Side-chain swaps in an antibody Fv modelled against a DUF7344 protein

The target was a DUF7344 domain-containing protein from the archaeal family Haloarculaceae, and the sequence used may represent only one domain of it. The site considered here was a largely polar surface made up of helices and their connecting loops.

Target sequence: MTISQTTTTNRDLGDAFDILGSYRRRLVLARASGADEAVPIGRLATELAAAEAEKPETAVTTSERDRNKIRLHHADIPALAAAGLVRYDPQRRLVSAGELPLEGEEWLEMPVVEALEAWNGR

Starting Fv, heavy and light variable domains: VH: QVQLLQGGAGLLKPSETLSLTCAVYGGSVSRYIWSWIRQPPGKGLEWIGEINIFGKAFYNPSLESRISISVDTSKNQVFLRVRFVTAADTAVYFCSGTDSSNEDPLGMQIWGQGTMVTVSS VL: DIVMTQSPLSLPVTPGEPASISCRSSQSLLGSNGKSRLVWYLQKPGQAPHLLIYLASNRFSGVPGRFSGSGSGTDFTLKISRVEVEDVGVYYCMQVGEYPATFGQGTKLEIK

Co-folded model of the target and the binder:
């Protein structure tokens, strides 16, 4: 199987738009890029639940966290990993940053267009 | 061995703005959830609010309209502002940090030394 | 808001005696994972509080083994198996299960 320049370029732009258009996935990138160590999926799930509900982590229920853990494991993390943005250890349930053009809250503060441009320039 | 050093004004007049700082040493301000807690003289502890690792702040509803919590990553500092203070705001104010590495909330693990704030008449 | 109620509010002890402090929440703090979101702090005279117990029963790093936490749901207990002079201060329970976080009134442990 051969990966062409055109196919790779179109896939990268489409993947970046799909990923960077998702506030959830930008939260995962912000967290992973700001962390010194790999982040447990349950920790990410709590943080996502808190952010989506606009409430402190102390108000996140176990049910809300577990729902987000499922979404992360089956959808968000696979999409990010396929794009090379994170690495996932499914046995240990740990997520770490790949090579990222932004770090920390930069992922959350930029308009989607600027985030796409930063991704494009990588 | 993260350490917190608090600073800011200790004596205020009514209607002034209380501004407190919490300088973080031995770690990154971006790694922790930061909380502010206060304790009126001779009384118990009250949670004022927190700011998460994404920069979003949440406040005790009883104080919400007057409070802001922020982080300056370039200075590695956490801030508390309380507007329109009254004598009821007289308290020792603590900053504290929670390590964000666990699924469940573990409470506040790192504490500043406290700053006494007195609002005179 | 979840109301946290401690008893006793004052606890005079002789060094070497055991001590027991109760904390009750107005709602269950138990999650579906079987863990209760209850924390214990000690505030020694003139100091900031410091963490003793998290998730009702887990001793924080560096906390002496004479401290233990127990309970689940709404009823919690902090025990000191042998009180030492350095254990004096005010003990607070705190719930972290709902927004806003709330503290008990405190239990002042003192040497008689």

Residues are numbered sequentially along each chain, rather than by an antibody convention. All structures and effects on binding came from a prediction model, and none was measured. Each candidate was made from the best design so far, called the current lead, and compared with it. The first lead was the starting Fv, which the model could not place on the target with confidence.

1. Heavy Glu50Ser with light Tyr99Asn ranked worse than the starting Fv and was dropped. The swaps removed a negative charge from CDR-H2 and an aromatic ring from CDR-L3, leaving smaller polar side chains. Neither design had a reliable placement, so contacts could not explain the result.

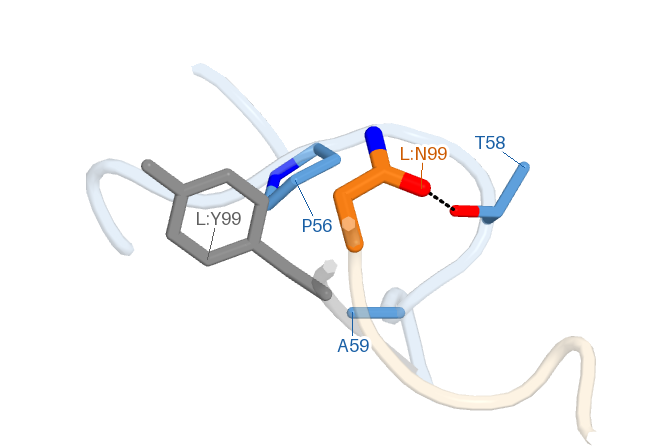
Light Tyr99Asn is shown near target Pro56, Thr58 and Ala59, with the old side chain gray, the new one orange and target residues blue, as in all the close-ups. Each close-up shows one of several predicted models, with close polar atoms joined by dashes; the text follows the consensus of the predictions, so the two can differ.

2. Heavy Ser101Ala with light Gly97Arg was less likely to bind, by the model, and was not kept. CDR-H3 lost a hydroxyl, while CDR-L3 gained a long, positive side chain in place of a flexible glycine. The binding mode remained uncertain, and neither swap could be singled out.

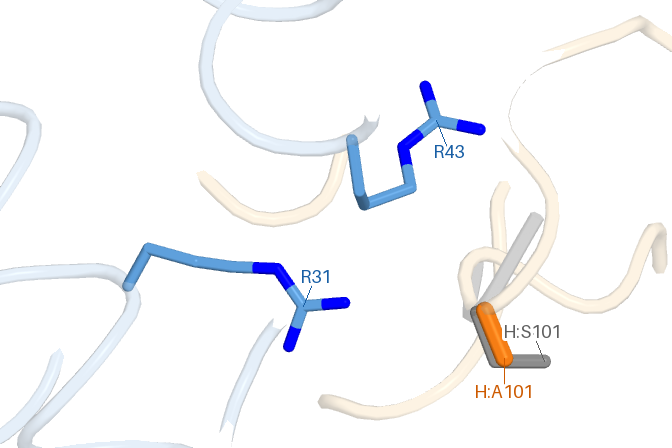
Heavy Ser101Ala is shown with target Arg31 and Arg43.

3. Light Tyr99Leu was predicted to impair binding, so the starting Fv remained the lead. This time the CDR-L3 tyrosine alone gave way to an aliphatic side chain. Without a dependable pose there were no contacts to interpret, although the result hinted that hydrophobicity could not stand in for the tyrosine.

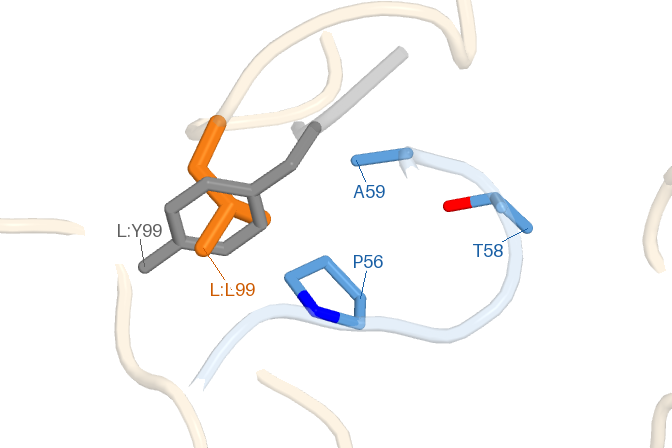
Light Tyr99Leu is shown with target Pro56, Thr58 and Ala59.

4. Light Gly97Tyr ranked worse and was set aside. Like arginine before it, tyrosine added bulk where CDR-L3 had had no side chain. The loop may have needed the space or flexibility of glycine, but the model offered no trustworthy complex in which to check this.

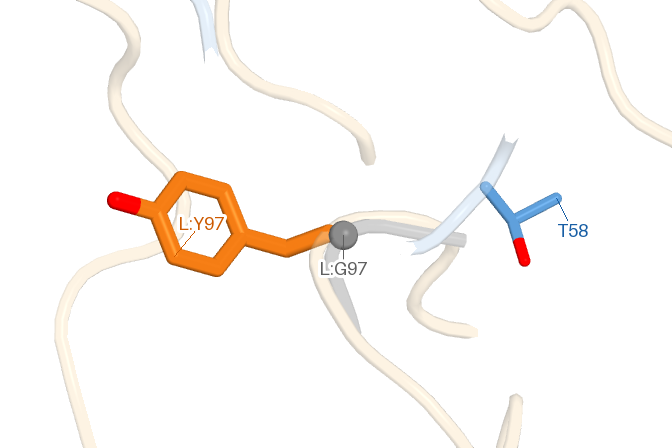
Light Gly97Tyr is shown with target Thr58.

5. Light Arg37Glu was predicted to improve binding and became the current lead. With this charge reversal in CDR-L1, the Fv took up a defined position. The glutamate lay against target Thr61 and hydrogen-bonded to both the backbone and side chain of target Thr62, where a loop runs into a helix. The first turn of a helix exposes hydrogen-bond donors, which probably suited a carboxylate better than arginine, itself a donor.

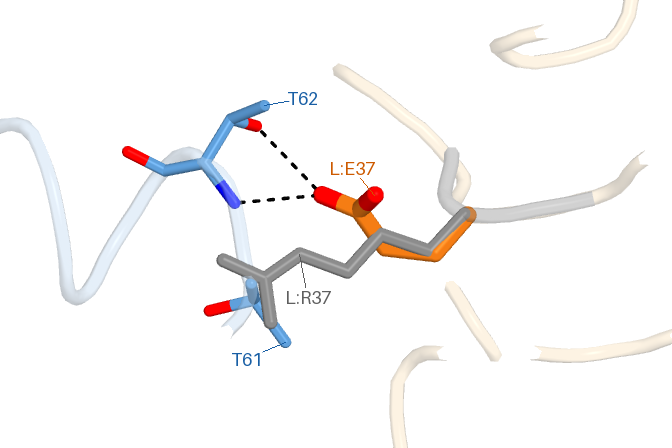
Light Arg37Glu is shown with target Thr61 and Thr62, the old binder laid onto the new pose.

6. Heavy Ser100Thr with light Gly31Glu was predicted to bind more tightly, and both swaps were carried forward. In CDR-H3, the serine had only grazed target Arg43, whereas threonine rested against it and hydrogen-bonded to target Arg31. In CDR-L1, the glycine had made no lasting contact, but glutamate lay along target Thr61 and Ser63 and hydrogen-bonded to both. Heavy Glu103 also traded packing against target Gly42 for a hydrogen bond to its backbone, and gained contact with target Pro40 and a salt bridge to target Arg65. Light Asn33 lost its packing against target Ser63. The added methyl group and carboxylate were both plausible contributors, and their effects could not be separated.

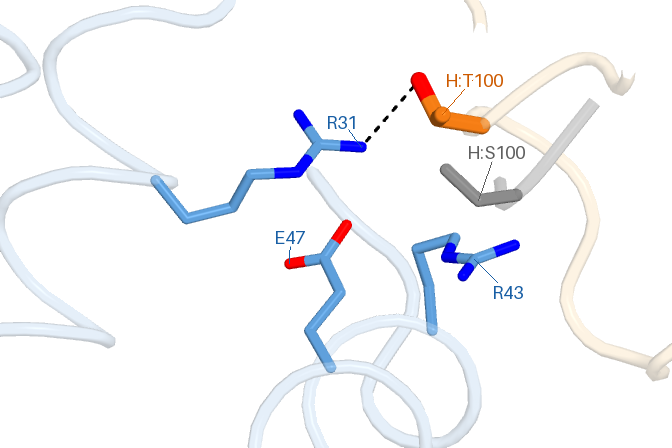
Heavy Ser100Thr is shown with target Arg31, Arg43 and Glu47, the old binder laid onto the new pose.

7. Light Ser32Asn/Glu37Thr was predicted to be damaging and was discarded. The serine had hydrogen-bonded to target Ser63 and the glutamate had engaged target Thr61 and Thr62, but neither replacement kept a steady contact. Neighbouring light Asn33 also lost its hydrogen bonds to target Thr62 and Asp66. Threonine may have been too short to take over from glutamate, although either swap could have disturbed this CDR-L1 network.

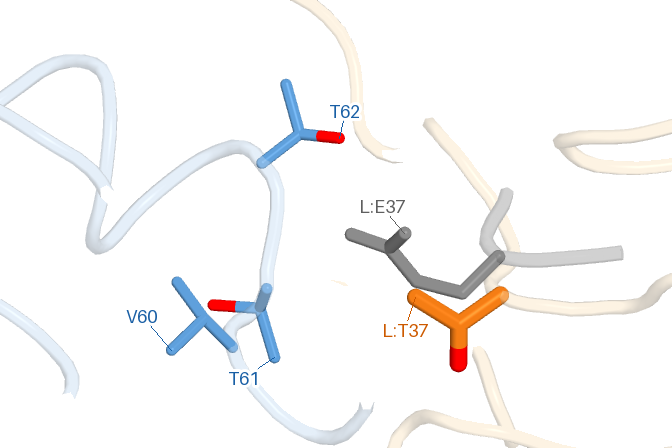
Light Glu37Thr is shown with target Val60, Thr61 and Thr62.

8. Heavy Phe54Leu was predicted to bind more weakly, leaving the lead unchanged. The CDR-H2 phenylalanine had spanned target Leu27, Arg31 and Leu108, of which leucine retained only Leu27. Heavy Thr100 also lost a hydrogen bond to target Arg31, and heavy Glu103 its salt bridge to target Arg65. A broad, flat ring seemed better able to cover this patch of leucines and an arginine, and may have steadied the adjacent CDR-H3.

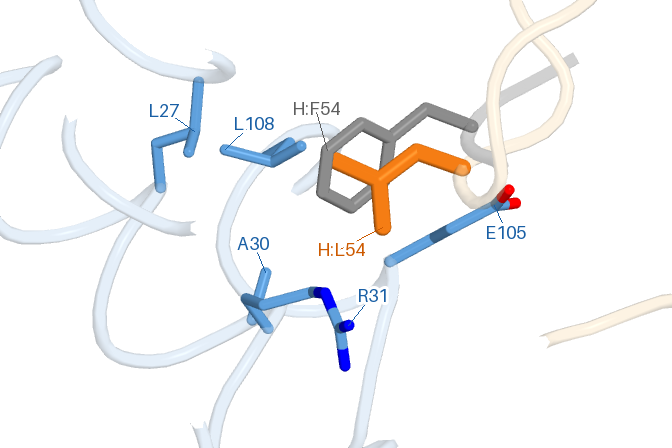
Heavy Phe54Leu is shown with target Leu27, Ala30, Arg31, Glu105 and Leu108.

9. Heavy Glu50Gln ranked far worse and was rejected. The CDR-H2 glutamate had sat against target Pro56 and hydrogen-bonded to the backbone of target Glu57 and to target Thr58. With glutamine, the model could no longer position the Fv confidently. The two side chains are nearly the same size, but the amide lacks the charge and turns one accepting oxygen into a donor group. This suggested that the target loop needed the carboxylate itself.

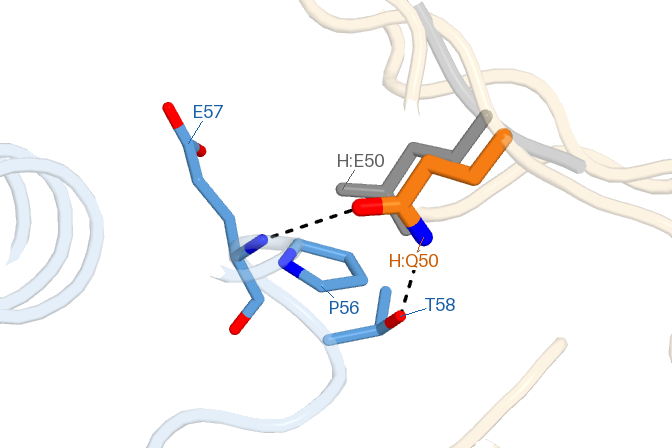
Heavy Glu50Gln is shown with target Pro56, Glu57 and Thr58.

10. Heavy Ile33Leu was more likely to bind, by the model, and took over as the current lead. Both isomers lay against target Glu57 from CDR-H1, so the contacts did not explain the gain. Moving the branch point away from the backbone may simply have allowed a more comfortable fit.

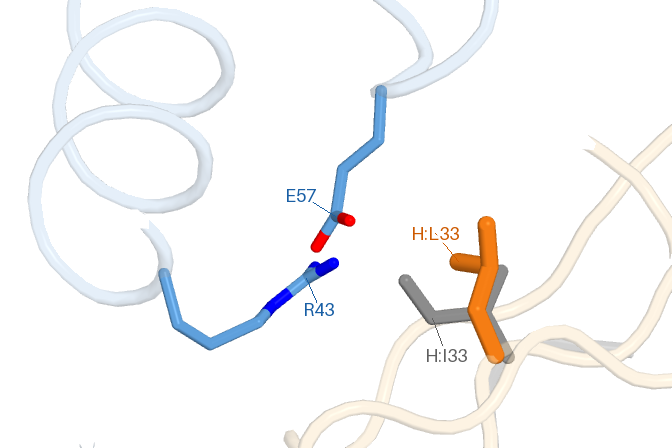
Heavy Ile33Leu is shown with target Arg43 and Glu57.

11. Light Glu98Val was predicted to be tolerated, ranking about level with the lead, and was not adopted. The CDR-L3 glutamate had only brushed target Ala59, and valine made similarly faint contact with target Thr58 and Ala59. Light Gly97 gained a backbone hydrogen bond to target Thr58 and light Tyr99 reached target Ala59, while light Glu37 lost part of its hold on target Thr61 and Thr62. These shifts may have cancelled out, and the charge at this peripheral position appeared dispensable.

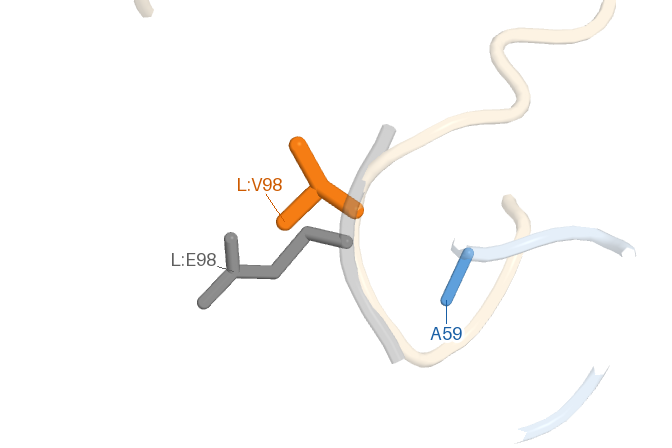
Light Glu98Val is shown with target Ala59.

12. Heavy Arg31Ser with light Val96Leu was predicted to impair binding and was not retained. The CDR-H1 arginine had formed a salt bridge with target Glu37, which was replaced by a hydrogen bond from the serine backbone to target Arg43. In CDR-L3, the valine had fitted against target Thr58, which leucine scarcely met. Heavy Glu50 and light Gly97 gained contacts with that threonine, but heavy Thr100 lost its hydrogen bonds to target Arg31. The missing charge pair was a plausible cause, though it was never tested alone.

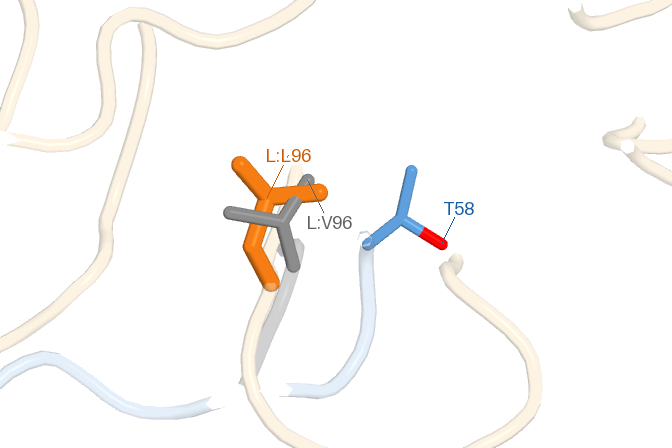
Light Val96Leu is shown with target Thr58.

13. Heavy Phe54Trp with light Glu31Lys ranked worse, and the lead stood. The phenylalanine had by now covered target Leu27, Ala30, Arg31 and Leu108; tryptophan gave up Leu27 and extended to target Gly104 and Glu105. Lysine still lay against target Thr61 but lost the glutamate's hydrogen bonds to it and to target Ser63, and light Ser32 lost its backbone bond to Ser63. Since the larger ring remained well engaged, the charge reversal may have been responsible, but a cost from tryptophan could not be excluded.

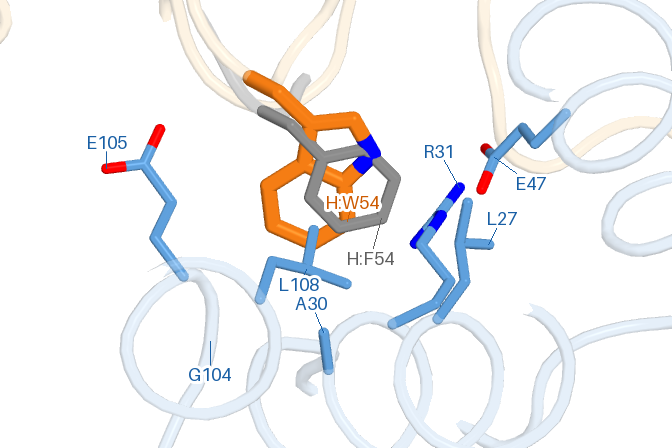
Heavy Phe54Trp is shown with target Leu27, Ala30, Arg31, Glu47, Gly104, Glu105 and Leu108.

14. Heavy Ile53Val/Phe54Asn was predicted to bind more weakly and went no further. The isoleucine had leaned on target Arg31, whereas valine only skimmed target Arg43 and Glu47. Asparagine left the leucine patch, making marginal contact with target Arg31, Glu47 and Glu105. Heavy Thr100 again lost its bonds to target Arg31, although heavy Asp104 gained a salt bridge to target Lys69. Together, the smaller side chains probably left CDR-H2 with too little nonpolar surface.

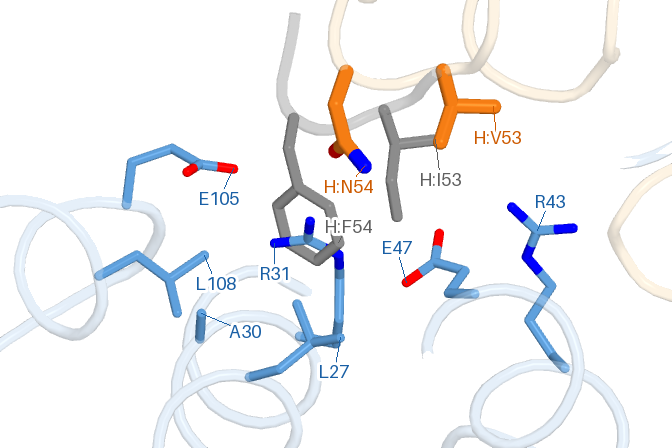
Heavy Ile53Val/Phe54Asn is shown with target Leu27, Ala30, Arg31, Arg43, Glu47, Glu105 and Leu108.

15. Heavy Glu103Pro with light Val96Leu was far less likely to bind, by the model, and was abandoned. The CDR-H3 glutamate had formed salt bridges with target Arg65 and Lys69, a backbone hydrogen bond to Arg65, a hydrogen bond to the backbone of target Gly42 and packing against target Pro40. Proline, which has neither a charge nor a backbone NH, kept only slight contact with target Gly42 and Arg65. The light-chain leucine met target Thr58 as valine had, while heavy Thr100 and light Glu37 lost hydrogen bonds. Val96Leu had also been present in the milder decline of candidate 12, which pointed to proline as the likelier cause without proving it.

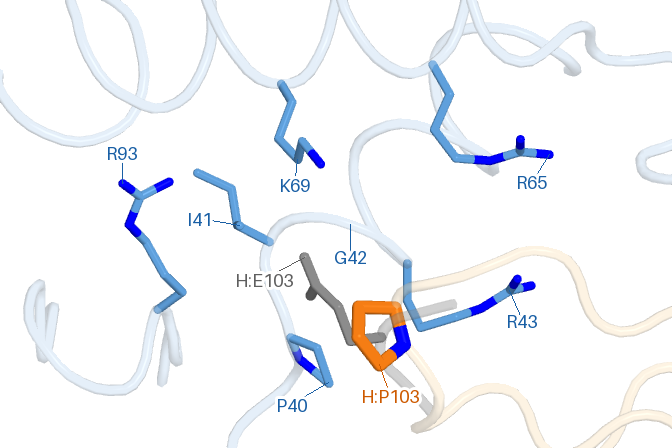
Heavy Glu103Pro is shown with target Pro40, Ile41, Gly42, Arg43, Arg65, Lys69 and Arg93.

The best design overall was candidate 10, carrying heavy Ile33Leu/Ser100Thr and light Gly31Glu/Arg37Glu. It ranked far better than the starting Fv, although its predicted interface was only moderately confident.

Final Fv: VH: QVQLLQGGAGLLKPSETLSLTCAVYGGSVSRYLWSWIRQPPGKGLEWIGEINIFGKAFYNPSLESRISISVDTSKNQVFLRVRFVTAADTAVYFCSGTDTSNEDPLGMQIWGQGTMVTVSS VL: DIVMTQSPLSLPVTPGEPASISCRSSQSLLESNGKSELVWYLQKPGQAPHLLIYLASNRFSGVPGRFSGSGSGTDFTLKISRVEVEDVGVYYCMQVGEYPATFGQGTKLEIK

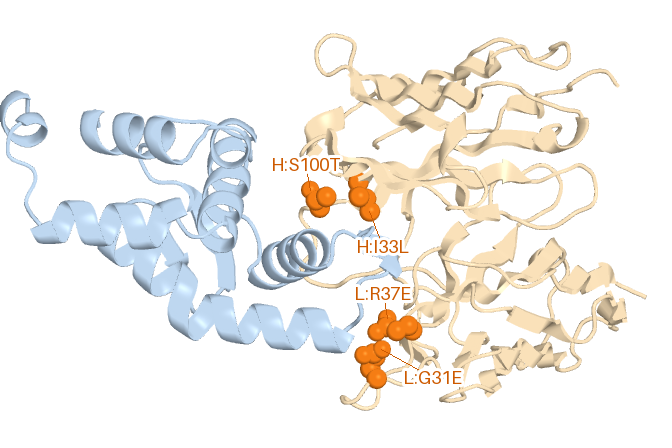
The whole final complex is shown with the target pale blue, the binder pale orange and the side chains that differ from the start as orange spheres.

The predictions favored, above all, well-placed carboxylates: light Glu37 and Glu31 at target Thr61 to Ser63, heavy Glu50 at target Pro56 to Thr58, and heavy Glu103 at target Arg65 and Lys69. Single swaps supported light Glu37 and heavy Glu50 most directly. The model also preferred phenylalanine at heavy 54, beside heavy Ile53, over the patch around target Leu27, Arg31 and Leu108, and leucine at heavy 33 against target Glu57. On the weaker evidence of paired swaps, it favored heavy Thr100 between target Arg31 and Arg43, heavy Arg31 opposite target Glu37, and light Ser32 beside target Ser63. Light position 98 appeared permissive. The changes to avoid, by these predictions, were neutralizing or reversing the interface glutamates, shrinking the side chain at heavy 54, placing proline at heavy 103 and, judging only from the starting Fv, enlarging light Gly97 or replacing light Tyr99.